Acylphosphatase presented a binder with two kinds of surface side by side: a helix bearing aliphatic and polar residues, and a strand lined with charged side chains and backbone groups able to hydrogen-bond. A nanobody covering both had to fit the nonpolar patches while compensating the polar groups it took away from water. All structures and outcomes described here were computational predictions, and none came from an assay.

The target sequence was: MRERRNVRIRGGVQGVFFRATVRRIASRYDVHGFVRNVGTDVVEIEAEGAAEVVNAFIADVLAHPPPGARIDDLRSEAVAVLRETGFCVKADLRMRAGE

The starting nanobody was: QVQLVESGGGSVQAGGSLRLSCAASGNVGNILIQGWFRQAPGKEREGVAALVISNGKAYYADSVKGRFTVSLDNAKNTVYLQMNSLKPEDTALYYCAALVYLPRPGGGKPTEELYWGQGTQVTVSA

Structure prediction before any mutation:
């Protein structure tokens, strides 16, 4: 069954080619969605596909962080399926209003 | 609700082998992915290996591929990291980690979170 997960990885994950690495890994799986920076220390991934394929993709990301990356925690939750195609890097999302 | 305890660290000469263990307790049926990370002195913690629990498929960092193997003993709720052909650059504090499914009472939206063990030291001398 098709599912979509919003995954947030916190740590030293920005400025180390993390988004590019995630995009490259995603190309090996039937997963769709996006990756982007959030705030100063989060990489957000949305991944849509079969549950087992999404799990495999996440495991691959955890085993292959780019050099210099530090993963401090990972949280995810189910979100509504969008039936999106492709996997892209999205523009950064700022966390603080009025900065 | 998941506790992870690593063991099996120690000192070994280059070319040697060690087997690390990560015993899980608590809501172990909710573990989706179990992995190993390491942190060498003066470096950031890096991923080493990950295992998808439902199908047993393992993923490895390029630096350890062909030398390290992850396996699962379901009866003991324990994941192992077999480390062969060890090199001085493998010297690090090794952490077990688990991505755990967290169902919500009352039918709320479930989440998944990464849990960490305390770490076990591996030292490889030339």
């Amino acid at each position: 069954m098709r599912e979509r997960r919003n995954v947030r990885i916190r740590g030293g994950v920005q400025g180390v080619f993390f988004r590019a690495t995630v995009r490259r890994i995603a190309s090996r799986y039937d997963v769709h969605g996006f990756v982007r920076n959030v705030g100063t220390d989060v990489v957000e991934i949305e991944a849509e596909g079969a549950a087992e394929v999404v799990n495999a993709f996440i495991a691959d990301v955890l085993a292959h962080p780019p050099p210099g990356a530090r993963i401090d925690d990972l949280r995810s939750e189910a979100v509504a399926v969008l039936r999106e195609t492709g996997f892209c890097v999205k523009a950064d999302l700022r966390m603080r209003a009025g900065e | 609700q998941v506790q992870l305890v690593e063991s099996g660290g120690g000192s070994v000469q280059a070319g040697g082998s060690l087997r690390l263990s990560c015993a899980a307790s608590g809501n172990v049926g909710n573990i989706l992915i179990q992995g190993w990370f390491r942190q060498a002195p003066g470096k950031e913690r890096e991923g080493v290996a990950a295992l998808v629990i439902s199908n047993g498929k393992a993923y490895y960092a390029d630096s350890v591929k062909g030398r390290f193997t992850v396996s699962l003993d379901n009866a003991k709720n324990t994941v192992y990291l077999q480390m062969n052909s060890l090199k001085p650059e493998d010297t690090a504090l090794y952490y077990c980690a688990a991505l755990v499914y967290l169902p919500r009472p009352g039918g709320g939206k479930p989440t998944e979170e990464l849990y960490w063990g305390q770490g076990t030291q591996v030292t490889v001398s030339a």

Numbering ran sequentially along each chain, without an antibody scheme. At the outset, binder I33, F37, A50, V52 and Y59 lay against the target helix, between N55 and L62. From CDR3, binder L99, E112, E113 and L114 followed the target strand around L74 to S76, while framework residues E44, R45 and W116 engaged target R70 to D72.

The first variant carried E112→T in CDR3, and the modelled interaction got stronger. The glutamate had formed a salt bridge with target R5 and rested against target S76, making both a backbone-to-backbone hydrogen bond and a further hydrogen bond with that serine. Threonine gave up the salt bridge and the packing but kept the hydrogen bonding, which suggested that a compact polar residue was sufficient here. T112 entered the parent sequence, the running best on which each new variant was built.

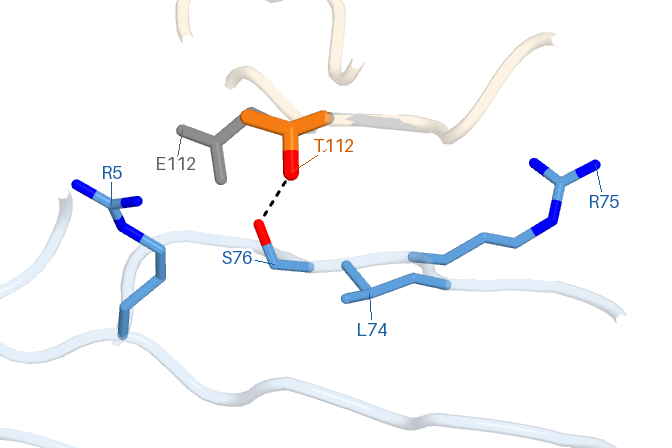
E112→T, with the old side chain in gray, the new one in orange, and target R5, L74, R75 and S76 in blue. These views use one predicted model apiece and draw its polar contacts as dashes; the discussion ignores those that don't recur across predictions.

Nearby in CDR3, P110→V left predicted binding about the same. Proline had only grazed target S76, E77 and A78. Valine, which has the amide hydrogen that proline lacks, formed a backbone hydrogen bond with target A78. The extra bond brought no clear benefit, and P110 stayed.

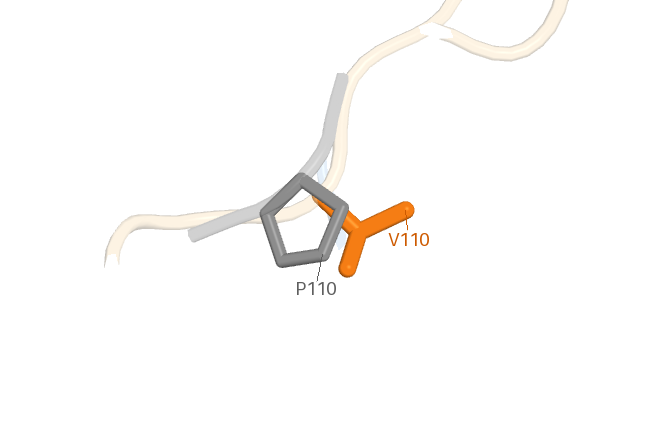
P110→V, with no target residue close enough to be drawn.

The CDR3 replacement G106→D was predicted to be tolerated, without a gain. Neither glycine nor aspartate held a lasting contact with the target, so the added charge probably faced solvent. The parent sequence kept its glycine.

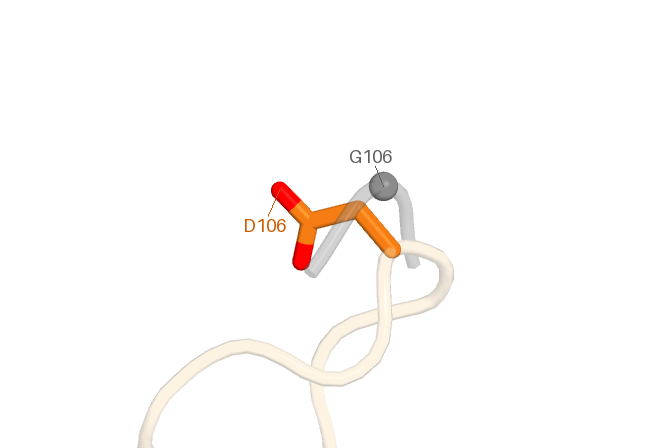
G106→D, with no target residue near enough to show.

With T112→L, the nanobody was far less likely to bind, by the model. Threonine had been hydrogen-bonded to target S76, whereas the leucine variant could not be placed reliably on the target, leaving no new contacts to inspect. Leucine has no side-chain donor or acceptor, so the loss of a polar partner for the serine was a plausible cause. T112 was retained.

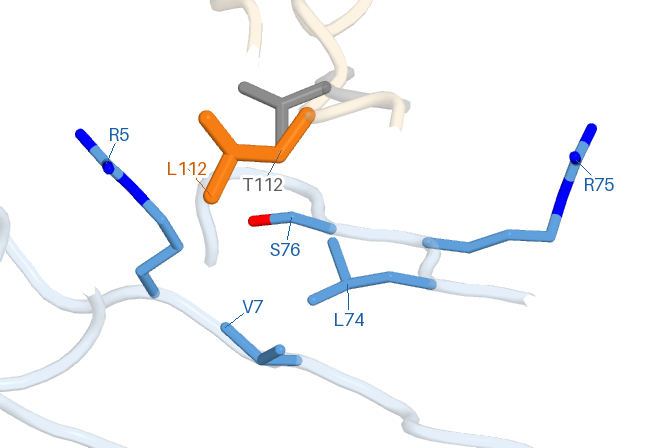
T112→L beside target R5, V7, L74, R75 and S76.

L32→V in CDR1 and L99→N in CDR3 came together, and the pair was level with the parent sequence by the score. Valine settled against target N55, which binder L32 had only brushed, while asparagine lost most of the contact that binder L99 had made with target L74. A gain may have offset a loss, or both may have mattered little. Neither replacement was kept.

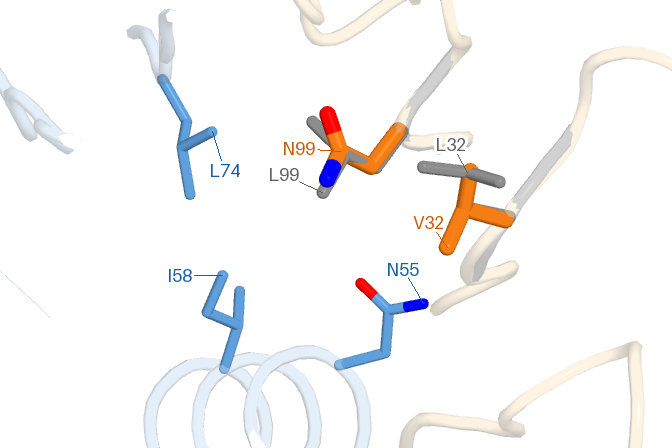
L32→V and L99→N with target N55, I58 and L74.

Combining R104→K with T112→L, both in CDR3, produced a large predicted loss. Binder R104 had had no stable partner, T112 had bonded to target S76, and the variant yielded no trustworthy complex. Since T112→L had done similar harm alone, it was enough to account for the result, and the lysine did not rescue it. Both were dropped.

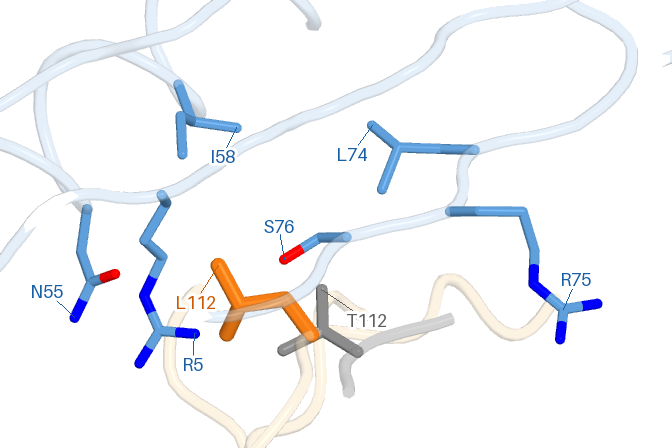
T112→L among target R5, N55, I58, L74, R75 and S76.

In CDR2, V52→G was predicted to be severely damaging. Valine had leaned on target N55 in the helix, and with glycine no convincing binding arrangement emerged. Removing the side chain would take away that packing and also loosen the backbone, either of which could have been responsible. V52 remained.

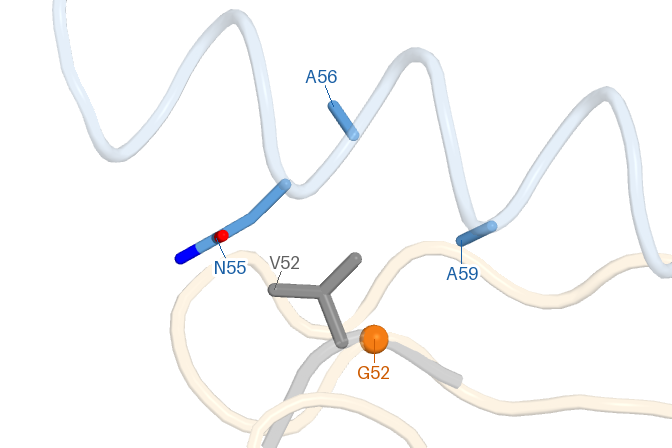
V52→G opposite target N55, A56 and A59.

The next variant paired P103→R with T111→Y in CDR3 and gave a predicted gain. Position 103 made no persistent target contact as either residue. Tyrosine lay against target E77, as threonine had, and binder R104, itself unchanged, acquired a salt bridge with that glutamate. The broader aromatic surface may have helped, or removing the proline may have let the loop reposition R104, but the contributions could not be separated. Both replacements joined the parent sequence.

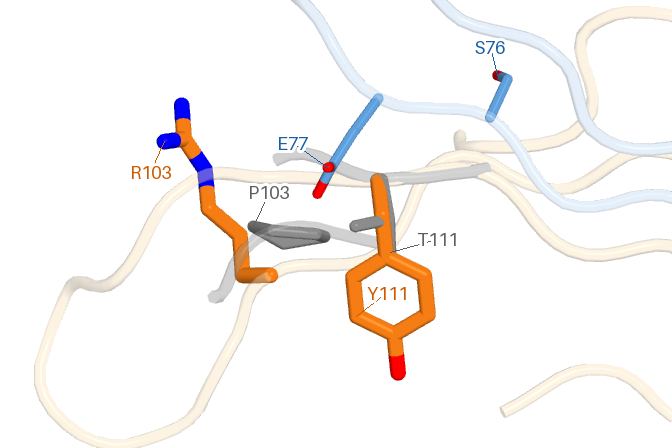
P103→R and T111→Y with target S76 and E77.

On replacement Y111→E, the modelled interaction got weaker. The new glutamate still lay against target E77, but now put two negative charges together, and the salt bridge from binder R104 to E77 disappeared. Binder P110 gained packing and a backbone hydrogen bond with target A78 without making up the difference. Repulsion was the likeliest explanation, and Y111 was kept.

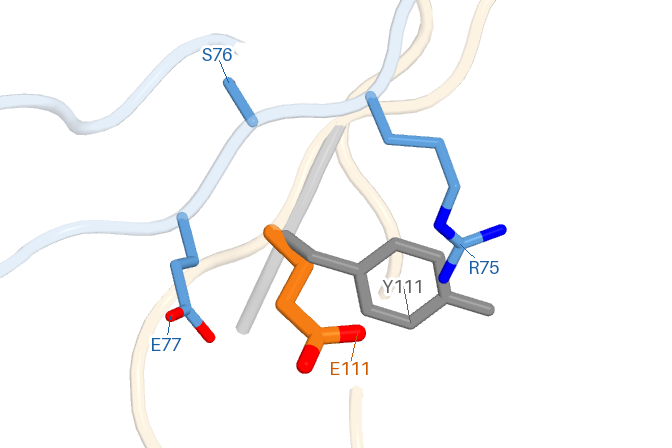
Y111→E alongside target R75, S76 and E77.

A variant with A50→K in CDR2 and L99→I in CDR3 was far inferior by the score. The alanine had sat against target A59 and the leucine against target L74, but the model could not dock the new sequence with any certainty. A long, charged lysine may have found no room against the helix, although the branched isoleucine could also have contributed. Neither was carried forward.

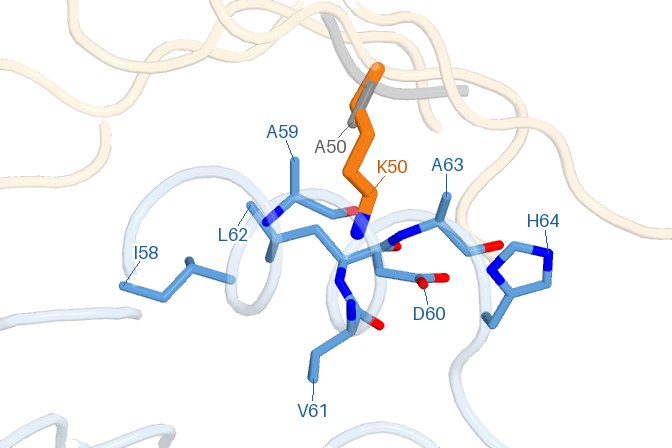
A50→K, with the variant laid onto the earlier design's pose beside target I58 through H64.

E113→L in CDR3 made no appreciable difference to predicted binding. The glutamate's initial salt bridge with target R75 was already absent in the parent sequence, leaving only packing, which leucine reproduced. The charge therefore seemed dispensable, but the replacement was not adopted.

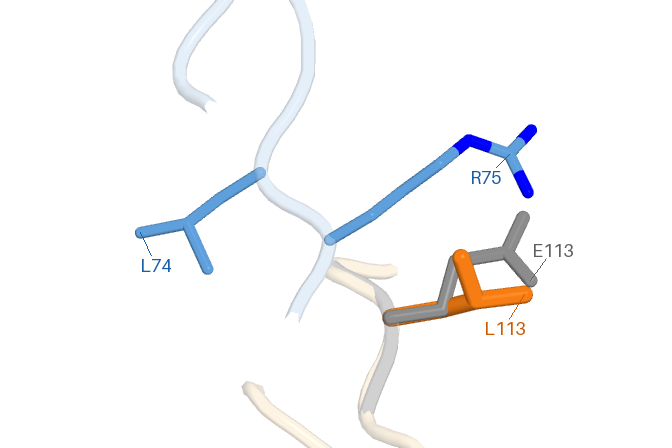
E113→L next to target L74 and R75.

Y59→W in CDR2 was predicted to be strongly advantageous. Tyrosine had covered target A56, A59 and D60 on the helix. Tryptophan preserved that packing, extended it to target H64 and formed a hydrogen bond with target Y29. The larger indole, a flat surface with its own hydrogen-bond donor, appeared well suited to reaching from the helix to the neighbouring loops. W59 became part of the parent sequence.

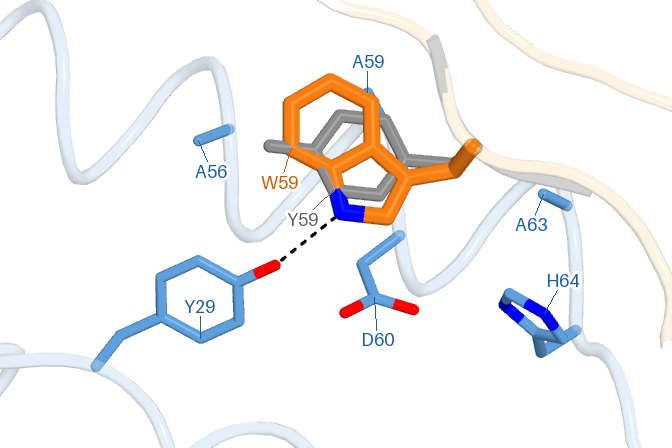
Y59→W with target Y29, A56, A59, D60, A63 and H64.

After R104→S, the modelled interaction was essentially unchanged. By this stage the arginine no longer paired with target E77 and instead lay near the positive charge of target R75. Serine removed that proximity and made no steady contact of its own, implying that the position now contributed little either way. R104 stayed in place.

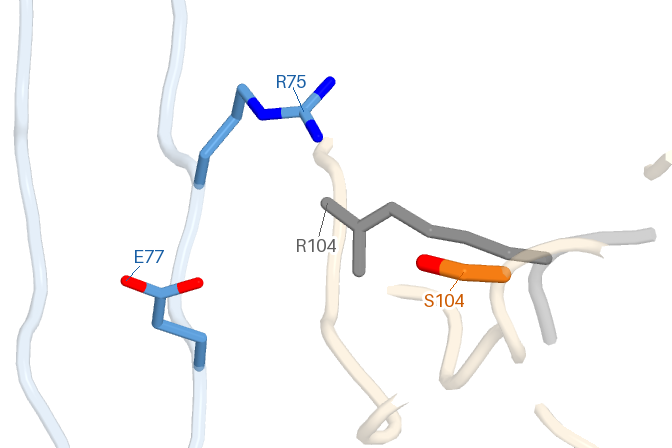
R104→S near target R75 and E77.

A variant bearing L99→F suffered a large predicted loss. Leucine had packed against target L74, while phenylalanine left the model without a dependable complex. Because the smaller asparagine had been tolerated here alongside L32→V, crowding by the rigid ring seemed more likely than a strict need for the leucine contact. L99 was retained.

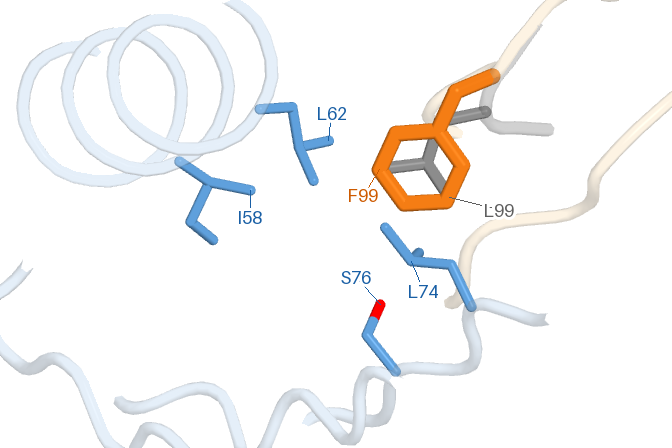
L99→F among target I58, L62, L74 and S76.

T112→M made binding far less likely, by the model. Threonine had been hydrogen-bonded to both the backbone and the side chain of target S76, and the methionine variant found no reliable placement. As with leucine, the side chain was largely nonpolar. Glutamate, of similar length, had supported a defined complex, so missing hydrogen bonding seemed a better explanation than size alone. The parent sequence kept T112.

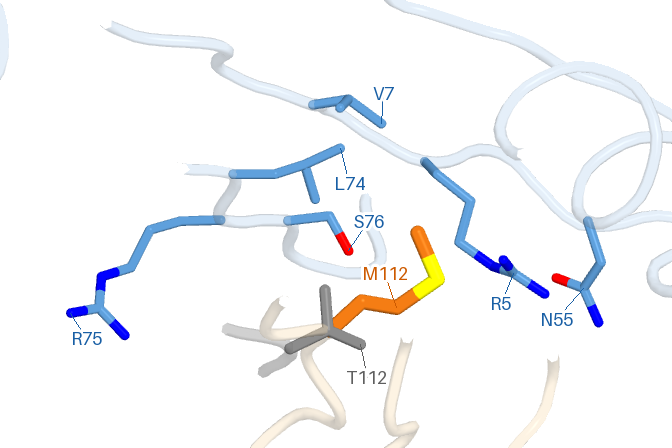
T112→M with target R5, V7, N55, L74, R75 and S76.

The replacement A50→V was predicted to be neutral. Valine kept alanine's contact with target A59 and also reached target L62 and A63, while binder R45 lost its hydrogen bond to the backbone of target I71. There was evidently room for a slightly larger nonpolar group, perhaps at the price of a small shift elsewhere. A50 was left as it was.

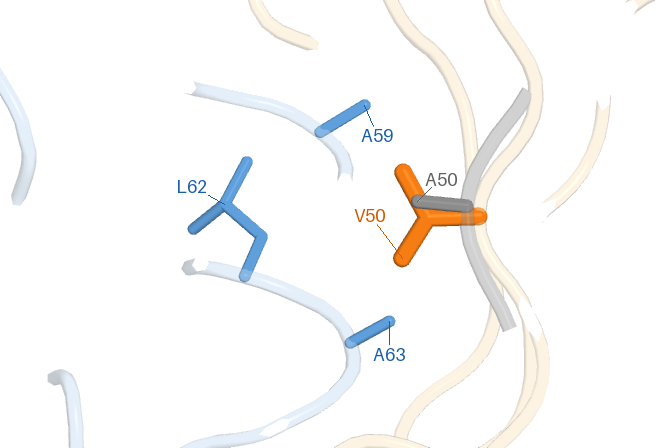
A50→V facing target A59, L62 and A63.

With I33→V in CDR1, the modelled interaction got much weaker. Isoleucine had touched target N55, I58 and A59, whereas valine met A59 and L62. Elsewhere, binder R45 lost its salt bridge with target D72, A50 its packing on target A59, and W59 its hydrogen bond to target Y29. New contacts from binder W59 to target A63 and from P110 to target A78 did not compensate. Such scattered changes from the removal of one carbon suggested that isoleucine helped set how the whole nanobody sat on the helix. I33 was kept.

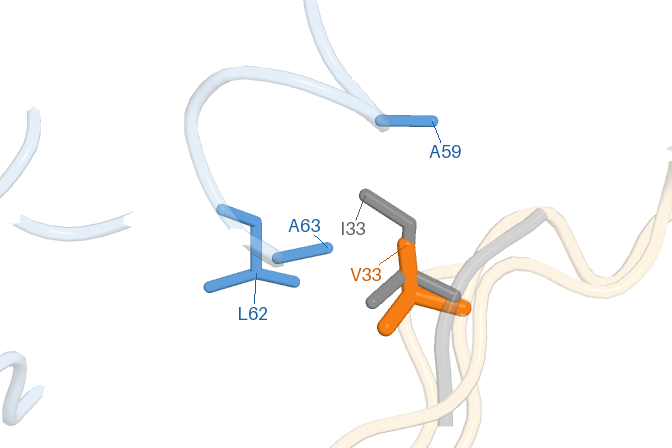
I33→V, with the old binder laid onto the new pose beside target A59, L62 and A63.

The best design overall carried Y59→W, P103→R, T111→Y and E112→T. It was far superior to the starting nanobody by the score, and its interface was predicted with confidence.

Its sequence was: QVQLVESGGGSVQAGGSLRLSCAASGNVGNILIQGWFRQAPGKEREGVAALVISNGKAWYADSVKGRFTVSLDNAKNTVYLQMNSLKPEDTALYYCAALVYLRRPGGGKPYTELYWGQGTQVTVSA

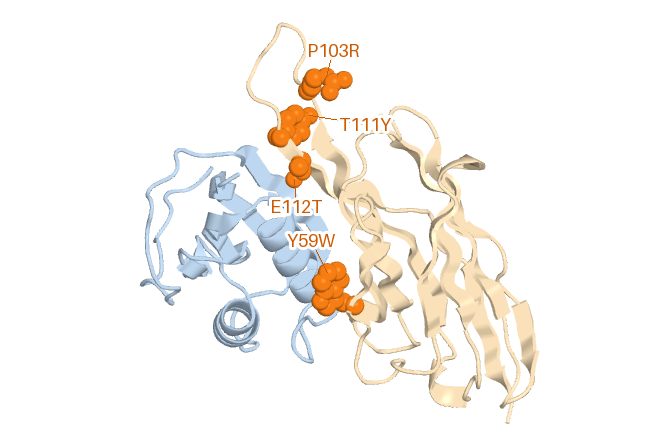
The whole final complex, with the target in pale blue, the binder in pale orange, and side chains that differ from the start as orange spheres.

Against the target helix, the predictions favored closely fitted nonpolar side chains: isoleucine at binder position 33, valine at 52, a small residue such as alanine or valine at 50, and tryptophan at 59 to reach target Y29 and H64. Along the strand, they favored backbone pairing from binder positions 112 and 114 to target S76 and L74, with a compact hydrogen-bonding threonine at 112. Tyrosine was preferred over glutamate at 111, where it lay against target E77 at first and R75 in the final complex. Binder F37, E44, R45, Y60 and W116 supplied framework contacts, though none was tested by replacement.

Binder positions 104, 106, 110 and 113 were forgiving of the single replacements tried. What the predictions argued against was trimming I33 or V52, putting an aromatic ring at 99, bringing an acid up to target E77, or exchanging T112 for a larger nonpolar residue. Lysine at 50 was also suspect, although it was never tested alone.